The starting design is an antibody Fv that sits against loops and helix ends of a DsrE family protein from the Terrabacteria group.

Target: MNKNELNVLWTNGDPITSEHFLLLYTINAQKRGWFDQVNIIVWGSPAKLIIENKRIQELVKEAMAIGVNVSGCLHCAQELGVDKELEAMGIKLEYKGIPLTELIKGDHKLITI

Starting design: VH: QVQLQQSGAELVRPGTSVKISCKASGYNVDQLRIGWVKQRPGHGLEWIGDIFPPIGDTNYNEKFKGKATLTADTSSSTAYMQLSSLTSEDSAVYFCATHGAGFRYWGQGTTLTVSS VL: DIQMTQSSSSFSVSLGDRTTITCKASEDLDDIVAWFQQKPGNAPRLLISGGSNLATGVPSRFSGSGSGKDYTLSITSLQTEDVATYYCQQRIKLPYTFGGGTKLEIK

Here is the predicted structure of the unmutated complex.
Amino acid sequence: MNKNELNVLWTNGDPITSEHFLLLYTINAQKRGWFDQVNIIVWGSPAKLIIENKRIQELVKEAMAIGVNVSGCLHCAQELGVDKELEAMGIKLEYKGIPLTELIKGDHKLITI
Amino acid sequence: QVQLQQSGAELVRPGTSVKISCKASGYNVDQLRIGWVKQRPGHGLEWIGDIFPPIGDTNYNEKFKGKATLTADTSSSTAYMQLSSLTSEDSAVYFCATHGAGFRYWGQGTTLTVSS
Amino acid sequence: DIQMTQSSSSFSVSLGDRTTITCKASEDLDDIVAWFQQKPGNAPRLLISGGSNLATGVPSRFSGSGSGKDYTLSITSLQTEDVATYYCQQRIKLPYTFGGGTKLEIK
Repeated sequence: MNKNELNVLWTNGDPITSEHFLLLYTINAQKRGWFDQVNIIVWGSPAKLIIENKRIQELVKEAMAIGVNVSGCLHCAQELGVDKELEAMGIKLEYKGIPLTELIKGDHKLITI
Repeated sequence: QVQLQQSGAELVRPGTSVKISCKASGYNVDQLRIGWVKQRPGHGLEWIGDIFPPIGDTNYNEKFKGKATLTADTSSSTAYMQLSSLTSEDSAVYFCATHGAGFRYWGQGTTLTVSS
Repeated sequence: DIQMTQSSSSFSVSLGDRTTITCKASEDLDDIVAWFQQKPGNAPRLLISGGSNLATGVPSRFSGSGSGKDYTLSITSLQTEDVATYYCQQRIKLPYTFGGGTKLEIK
């Protein structure tokens, strides 16, 4: 695993925090080389936020265009009815229980917003 | 961790097309945006464009629109660049590189020679 | 398009010396600048991102500085393996653009 990799678990559905902290920070961290790779894991209400909020969607697309990896929880996206829309954006959806547990137990940099 | 392997050197005639491949291997390579760079002696490095393979999303340098076409095959983890209507100005070394890792990983380069 | 100018096309330097390579942009880059090393027959190698952030595995004798439109790559205690061509790159907006390159040679 790359030790200069940042993992961000995105659970906060508030558009202000999502835009002005999570997306602002991750975009700059990738652009400026603060980390070799920034990964965002979408879990819960942010899956719906991405589809329903045009500004958040634009920022997610900007992040992906500069190389931020964005993935999400398949189960949550299906329950919220947004799995097809997220996949159409190129967001990989998978069961995240085991991958998240491995991040927590391993020597990884993980923050939750 | 990530390796990019490009197709071999090409010697072609003017007016033809060529397709250069870039095969990615390693962790999570299907989620990496792949960029392409042209290098001619005396002209340095020129960014051509990029592609995000899962959905085929592309960006092009306007200078290369109509010249270069970027595609990808996610099943083989391979990105492609087709160069059309070749002229001597297209003779160069072409590199693929990972956009998503800040251009950290590069292919070995493919030399294209356009000769009459 | 943002023009990136490296004013010197080549330097001749002695082993062990300190040298600097400069890069000037046509617009403010807000430090979103990278530096690459390239040896003949090889692909470019990432040295510096974000103006000053040393890439993993790059020797600490390399450093980057600058702001706004003016950026500098410094190499202290020059070694034989540092003989190469060096390029700056802006990443603030598309199309990404590179400087013309600066070749270091041994006296």

Heavy-chain residues carry the prefix H:, light-chain residues L:, and target residues none. Numbering runs sequentially along each chain rather than following an antibody scheme. All structures and changes in binding are computed, and none has been checked by experiment.

The heavy chain lies against M64, A65, M89, G90 and K92, while its CDR-H3 reaches Q30 and D36. The light chain gathers around R32, forming a salt bridge through L:D30 and hydrogen bonds through L:G50 and L:N53. Further along, L:T56 hydrogen-bonds to N4 and D36. Each variant is compared with its parent, the best design up to that point.

How does H:R33V look for binding? Promising: predicted binding improves, and this variant becomes the parent. The CDR-H1 arginine packed on A65 and hydrogen-bonded to its backbone. Valine only grazes M64, A65 and G67, while H:Y27 gains contact with M1. A small nonpolar side chain may suit this uncharged patch better than a long charged one, even at the cost of a hydrogen bond.

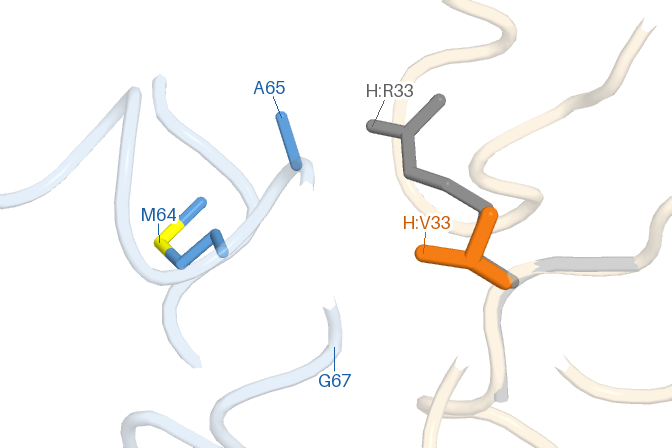
H:R33V beside M64, A65 and G67, with the old side chain gray, the new one orange and target residues blue. The close-ups each come from a single predicted structure, whose polar contacts are dashed; some don't hold up in repeat predictions, and the text doesn't count them.

Up, down or flat: where does H:N28Y take predicted binding? Flat, so the parent stays. The CDR-H1 asparagine brushed N69, and the larger tyrosine packs against both N39 and N69. H:P54 and H:A101 also gain contacts, while L:N53 leaves G33. The ring fits, but covering these polar residues seems to bring no net benefit.

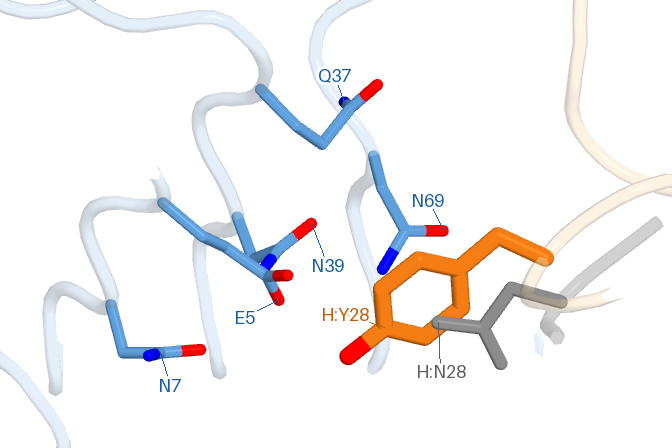
H:N28Y with E5, N7, Q37, N39 and N69.

Is the H:G100N variant expected to retain less affinity than the parent? Yes, it retains less. This CDR-H3 glycine made a backbone hydrogen bond to Q30. Asparagine instead packs on G67 and bonds to its backbone. H:V33 and H:A101 gain contacts, and H:Y27 loses M1. The exchange may be a poor one in this parent, though the contacts give no clear reason.

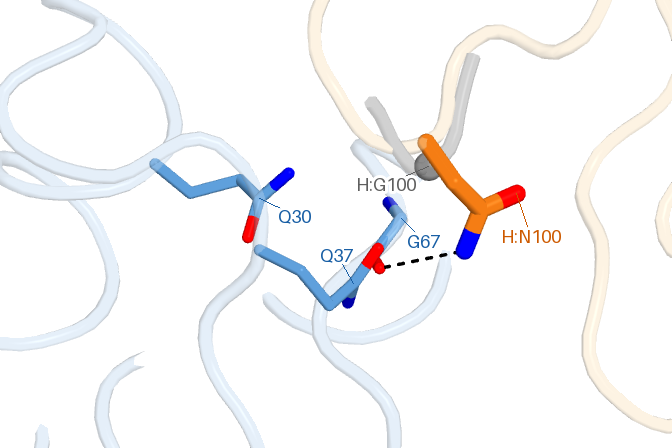
H:G100N with Q30, Q37 and G67.

Does L:D30R strengthen binding in the model? No, binding gets far weaker, and the Fv has no reliable placement on the target. The CDR-L1 aspartate held R32 through a salt bridge and a backbone hydrogen bond. Arginine would put a positive charge next to K31 and R32, probably turning attraction into repulsion.

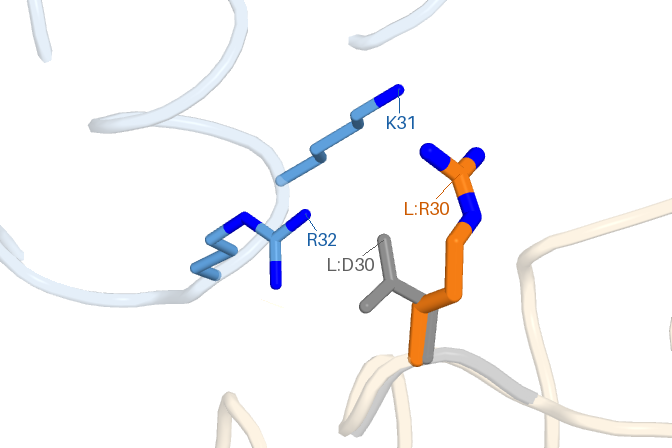
L:D30R laid onto the parent's pose, beside K31 and R32.

Would H:Y27V+H:A101L make a better or a worse binder? A worse one, by prediction. In CDR-H1, valine loses the tyrosine's packing on M1. In CDR-H3, leucine packs on Q37, where alanine only skimmed Q30, D36 and Q37. The cost could come from the lost ring, from nonpolar bulk in a polar spot, or from both.

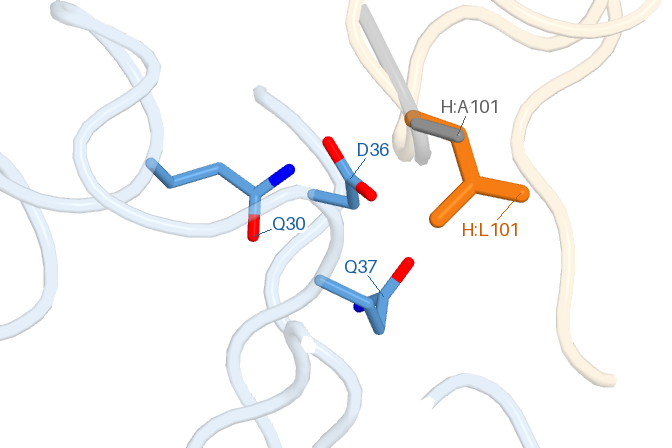
H:A101L with Q30, D36 and Q37.

Does H:R104G improve predicted binding? No, it makes binding worse. In this parent the CDR-H3 arginine touches D36 only lightly, and glycine makes no lasting contact. The packing of H:Y27 on M1 and the bond from H:G100 to Q30 also disappear. Arginine may offer a useful charge near the aspartate, or glycine may leave the loop too flexible.

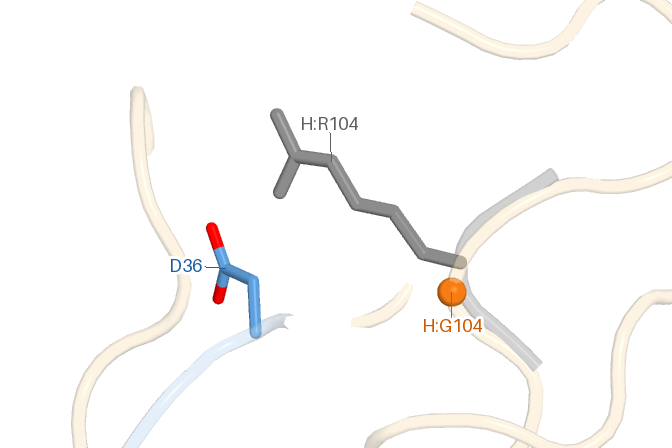
H:R104G beside D36.

What is the outlook for H:F52W+H:G100V? Very poor: computed binding deteriorates sharply, with no dependable pose. In the parent, the CDR-H2 phenylalanine packs on M64 and G90, and the glycine's backbone bonds to Q30. Tryptophan might crowd the first site, and branched valine might distort CDR-H3, but their effects cannot be separated.

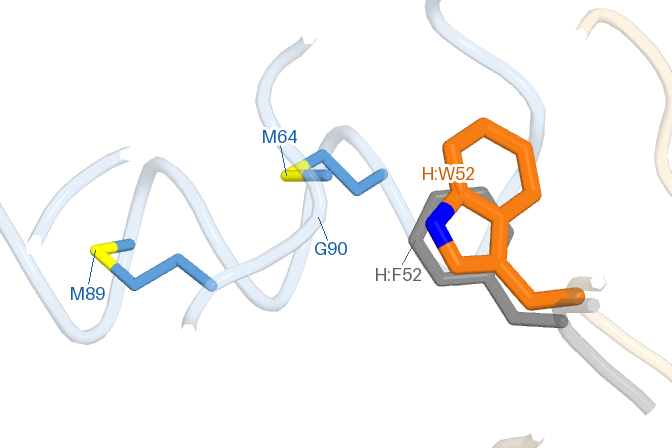
H:F52W with M64, M89 and G90.

Does predicted binding go up, go down or stay flat with H:Y27R+L:G50E? Down, by a large margin, and the complex cannot be placed with confidence. H:Y27 covered M1, while L:G50 in CDR-L2 bonded backbone to backbone with R32. Glutamate near an arginine sounds attractive, but so close an approach may leave no room for a side chain. Losing the tyrosine could matter just as well.

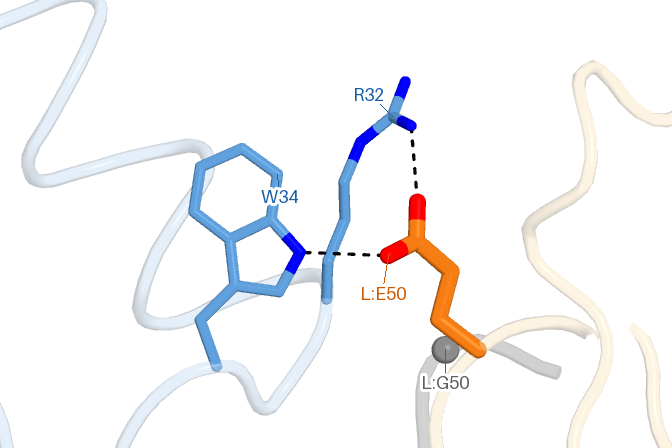
L:G50E beside R32 and W34.

Does H:A101G+L:A55R leave less predicted affinity than the parent has? No, it holds more, and both substitutions are carried forward. The CDR-L2 alanine had no stable contact. Arginine there forms a salt bridge with D36, packs on G33 and hydrogen-bonds to the backbone of G33 and F35, chemistry well suited to an acidic residue beside exposed carbonyls.

In CDR-H3, glycine replaces the alanine's glancing contacts with a backbone bond to Q37. L:I32 gains packing on R32, and H:G100 lets go of Q30. Either substitution could contribute to the gain.

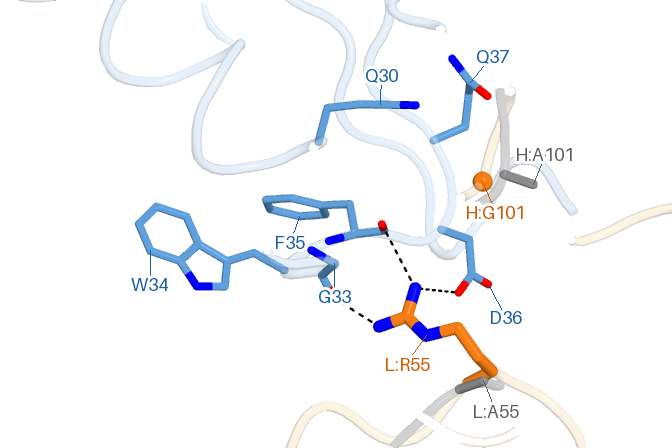
L:A55R and H:A101G with Q30, G33, W34, F35, D36 and Q37.

Is H:I55L expected to strengthen binding? No, binding gets weaker. The CDR-H2 isoleucine packed on M89, and leucine reaches both M89 and G90. H:Q31 gains a bond to the G90 backbone, but L:I32 loses its packing on R32. The loop may prefer a side chain that branches next to the backbone, although the contacts alone do not settle this.

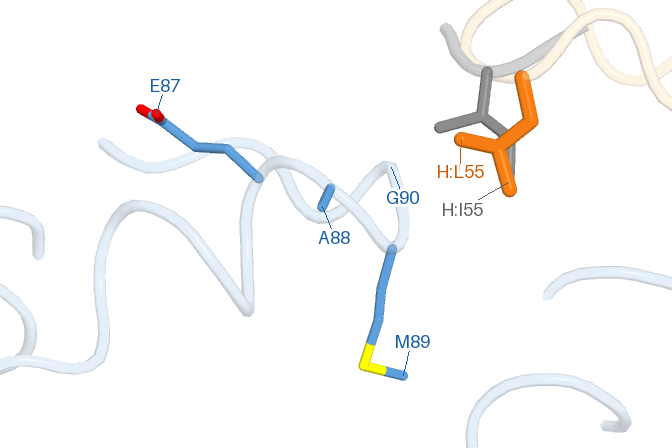
H:I55L with E87, A88, M89 and G90.

Would you judge the H:F52Y variant a better or a worse binder? The model makes it worse. Tyrosine keeps the phenylalanine's packing on M64 and G90 and adds a hydrogen bond to the G90 backbone. That bond may not repay the cost of stripping water from the hydroxyl, or the site may be too snug for a larger side chain.

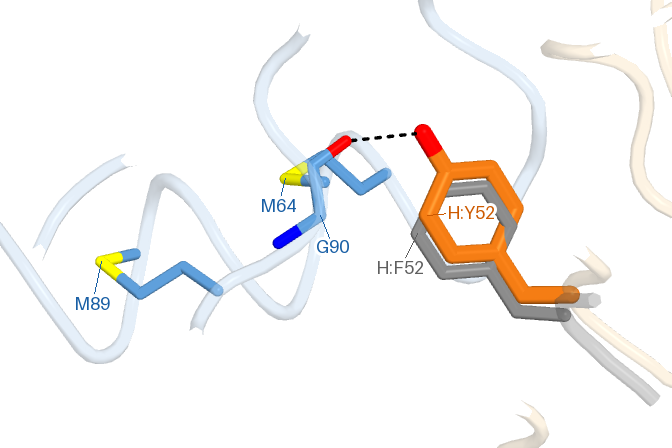
H:F52Y with M64, M89 and G90.

Does L:S49R+L:T56Q improve binding? No, it is predicted to make binding much worse. The framework serine lightly touched R32 and G33, whereas arginine packs on G33 and bonds to the backbone of Q30 and F35. In CDR-L2, glutamine loses the threonine's hydrogen bonds to N4 and D36.

Meanwhile L:R55 loses its hold on G33, and H:R104 loses the salt bridge it makes with D36 in this parent. The new arginine may compete for an occupied site, though the change at L:56 could also be responsible.

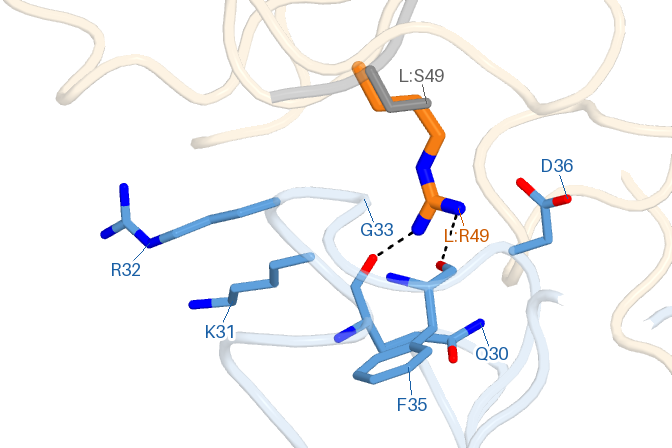
L:S49R with Q30, K31, R32, G33, F35 and D36.

How does L:T56S+L:Y96D look? Very poor; modelled binding falls steeply, and no convincing pose remains. The threonine bonded to N4 and D36, and the CDR-L3 tyrosine just reached I66. Serine keeps the hydroxyl but drops a methyl group. Aspartate puts a charge near nonpolar I66, at a position that often helps pair the antibody chains. That is the more drastic change, but neither is tested alone.

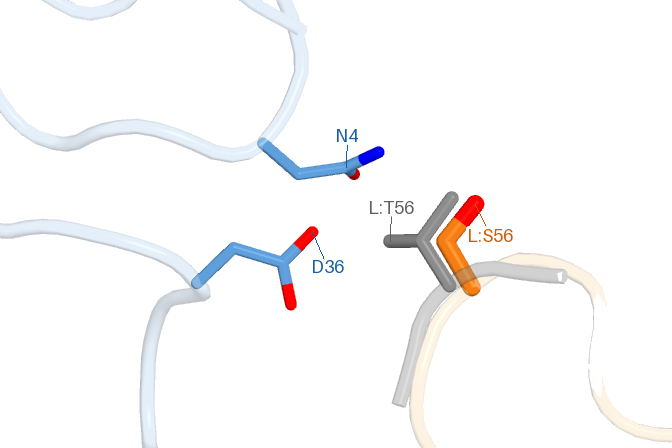
L:T56S laid onto the parent's pose, beside N4 and D36.

Up, down or flat for H:I55T+H:G100N? Predicted binding goes up, and the pair enters the parent. Threonine, branched like isoleucine, keeps the packing on M89. The glycine had only faint contacts with Q30, Q37 and G67, while asparagine packs on G67 and hydrogen-bonds to its backbone and to N69. H:D30, H:Q31 and H:V33 gain contacts with K92, G90 and A65, respectively.

H:G100N lowered predicted binding earlier, but now it neighbors H:G101, has no Q30 bond to give up, and reaches N69. That context may explain the difference, or H:I55T may supply the gain.

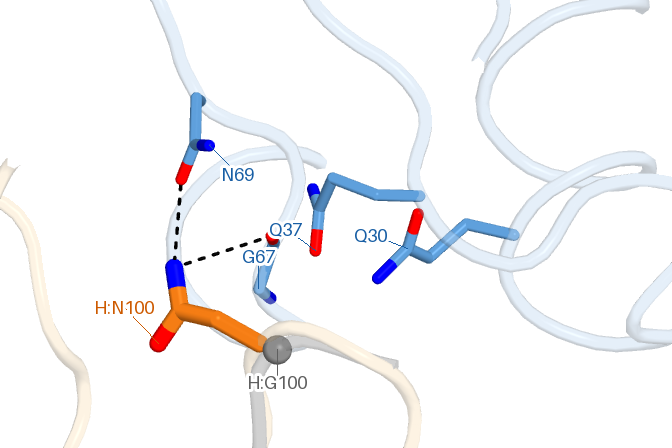
H:G100N with Q30, Q37, G67 and N69.

Does the H:H99L variant retain less affinity than the parent? No, it is computed to hold more, and the substitution is kept. The CDR-H3 histidine hydrogen-bonded to the A65 backbone, whereas leucine rests lightly near Q30, A65, I66 and G67. H:Q31 loses its bond to G90, and H:V33 its packing on A65. The lost contacts do not explain the gain, but as at H:33, a nonpolar side chain may be easier to bury beside A65.

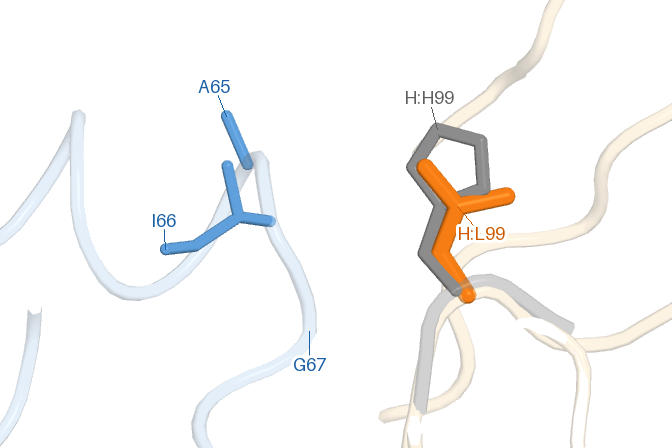
H:H99L with A65, I66 and G67.

Does H:P54A+L:I32L strengthen predicted binding? No, binding gets far weaker, and the pose becomes uncertain. The CDR-H2 proline packed on G90, and the CDR-L1 isoleucine on K31 and R32. Alanine could loosen a loop that proline stiffened, and leucine could fit less well against the two long side chains. Either might underlie the loss.

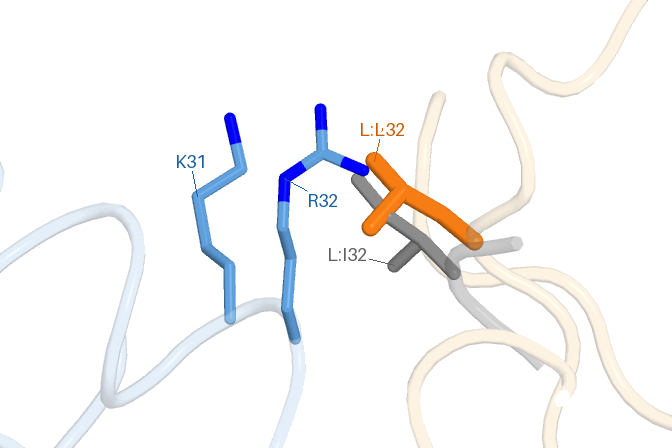
L:I32L beside K31 and R32.

The best design overall carries H:R33V+H:I55T+H:H99L+H:G100N+H:A101G+L:A55R. It is predicted to bind far better than the starting design, with a confidently modelled interface.

Final design: VH: QVQLQQSGAELVRPGTSVKISCKASGYNVDQLVIGWVKQRPGHGLEWIGDIFPPTGDTNYNEKFKGKATLTADTSSSTAYMQLSSLTSEDSAVYFCATLNGGFRYWGQGTTLTVSS VL: DIQMTQSSSSFSVSLGDRTTITCKASEDLDDIVAWFQQKPGNAPRLLISGGSNLRTGVPSRFSGSGSGKDYTLSITSLQTEDVATYYCQQRIKLPYTFGGGTKLEIK

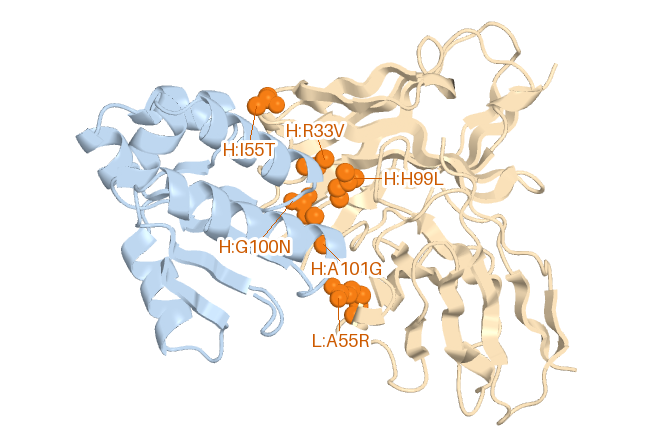
The final complex, with the target pale blue, the binder pale orange and the side chains that differ from the start as orange spheres.

The predictions favor a light chain that complements the charges and backbone from K31 to D36. An acidic L:D30 pairs with R32, L:I32 packs alongside, and L:G50 and L:N53 bond to the backbone. L:R55 and the hydroxyl-bearing L:T56 meet D36. Nearby, H:R104 is worth keeping, and in the final model it pairs with E5.

On the heavy chain, they favor modest nonpolar residues at H:33 and H:99 near A65, and phenylalanine at H:52 over M64 and G90. H:P54 covers G90, H:T55 meets M89, H:Y27 covers M1, and H:D30 and H:Q31 engage K92. H:N100 supplies hydrogen bonds to G67 and N69, but is favored only in the company of H:G101, H:T55 and L:R55.

The clearest things to avoid are a positive charge at L:30, tyrosine at H:52, leucine at H:55 and glycine at H:104. Paired substitutions suggest, less firmly, avoiding added bulk at L:49, L:50 and H:101, or a charge at L:96. On this target, an extra contact or hydrogen bond is no guarantee of stronger predicted binding.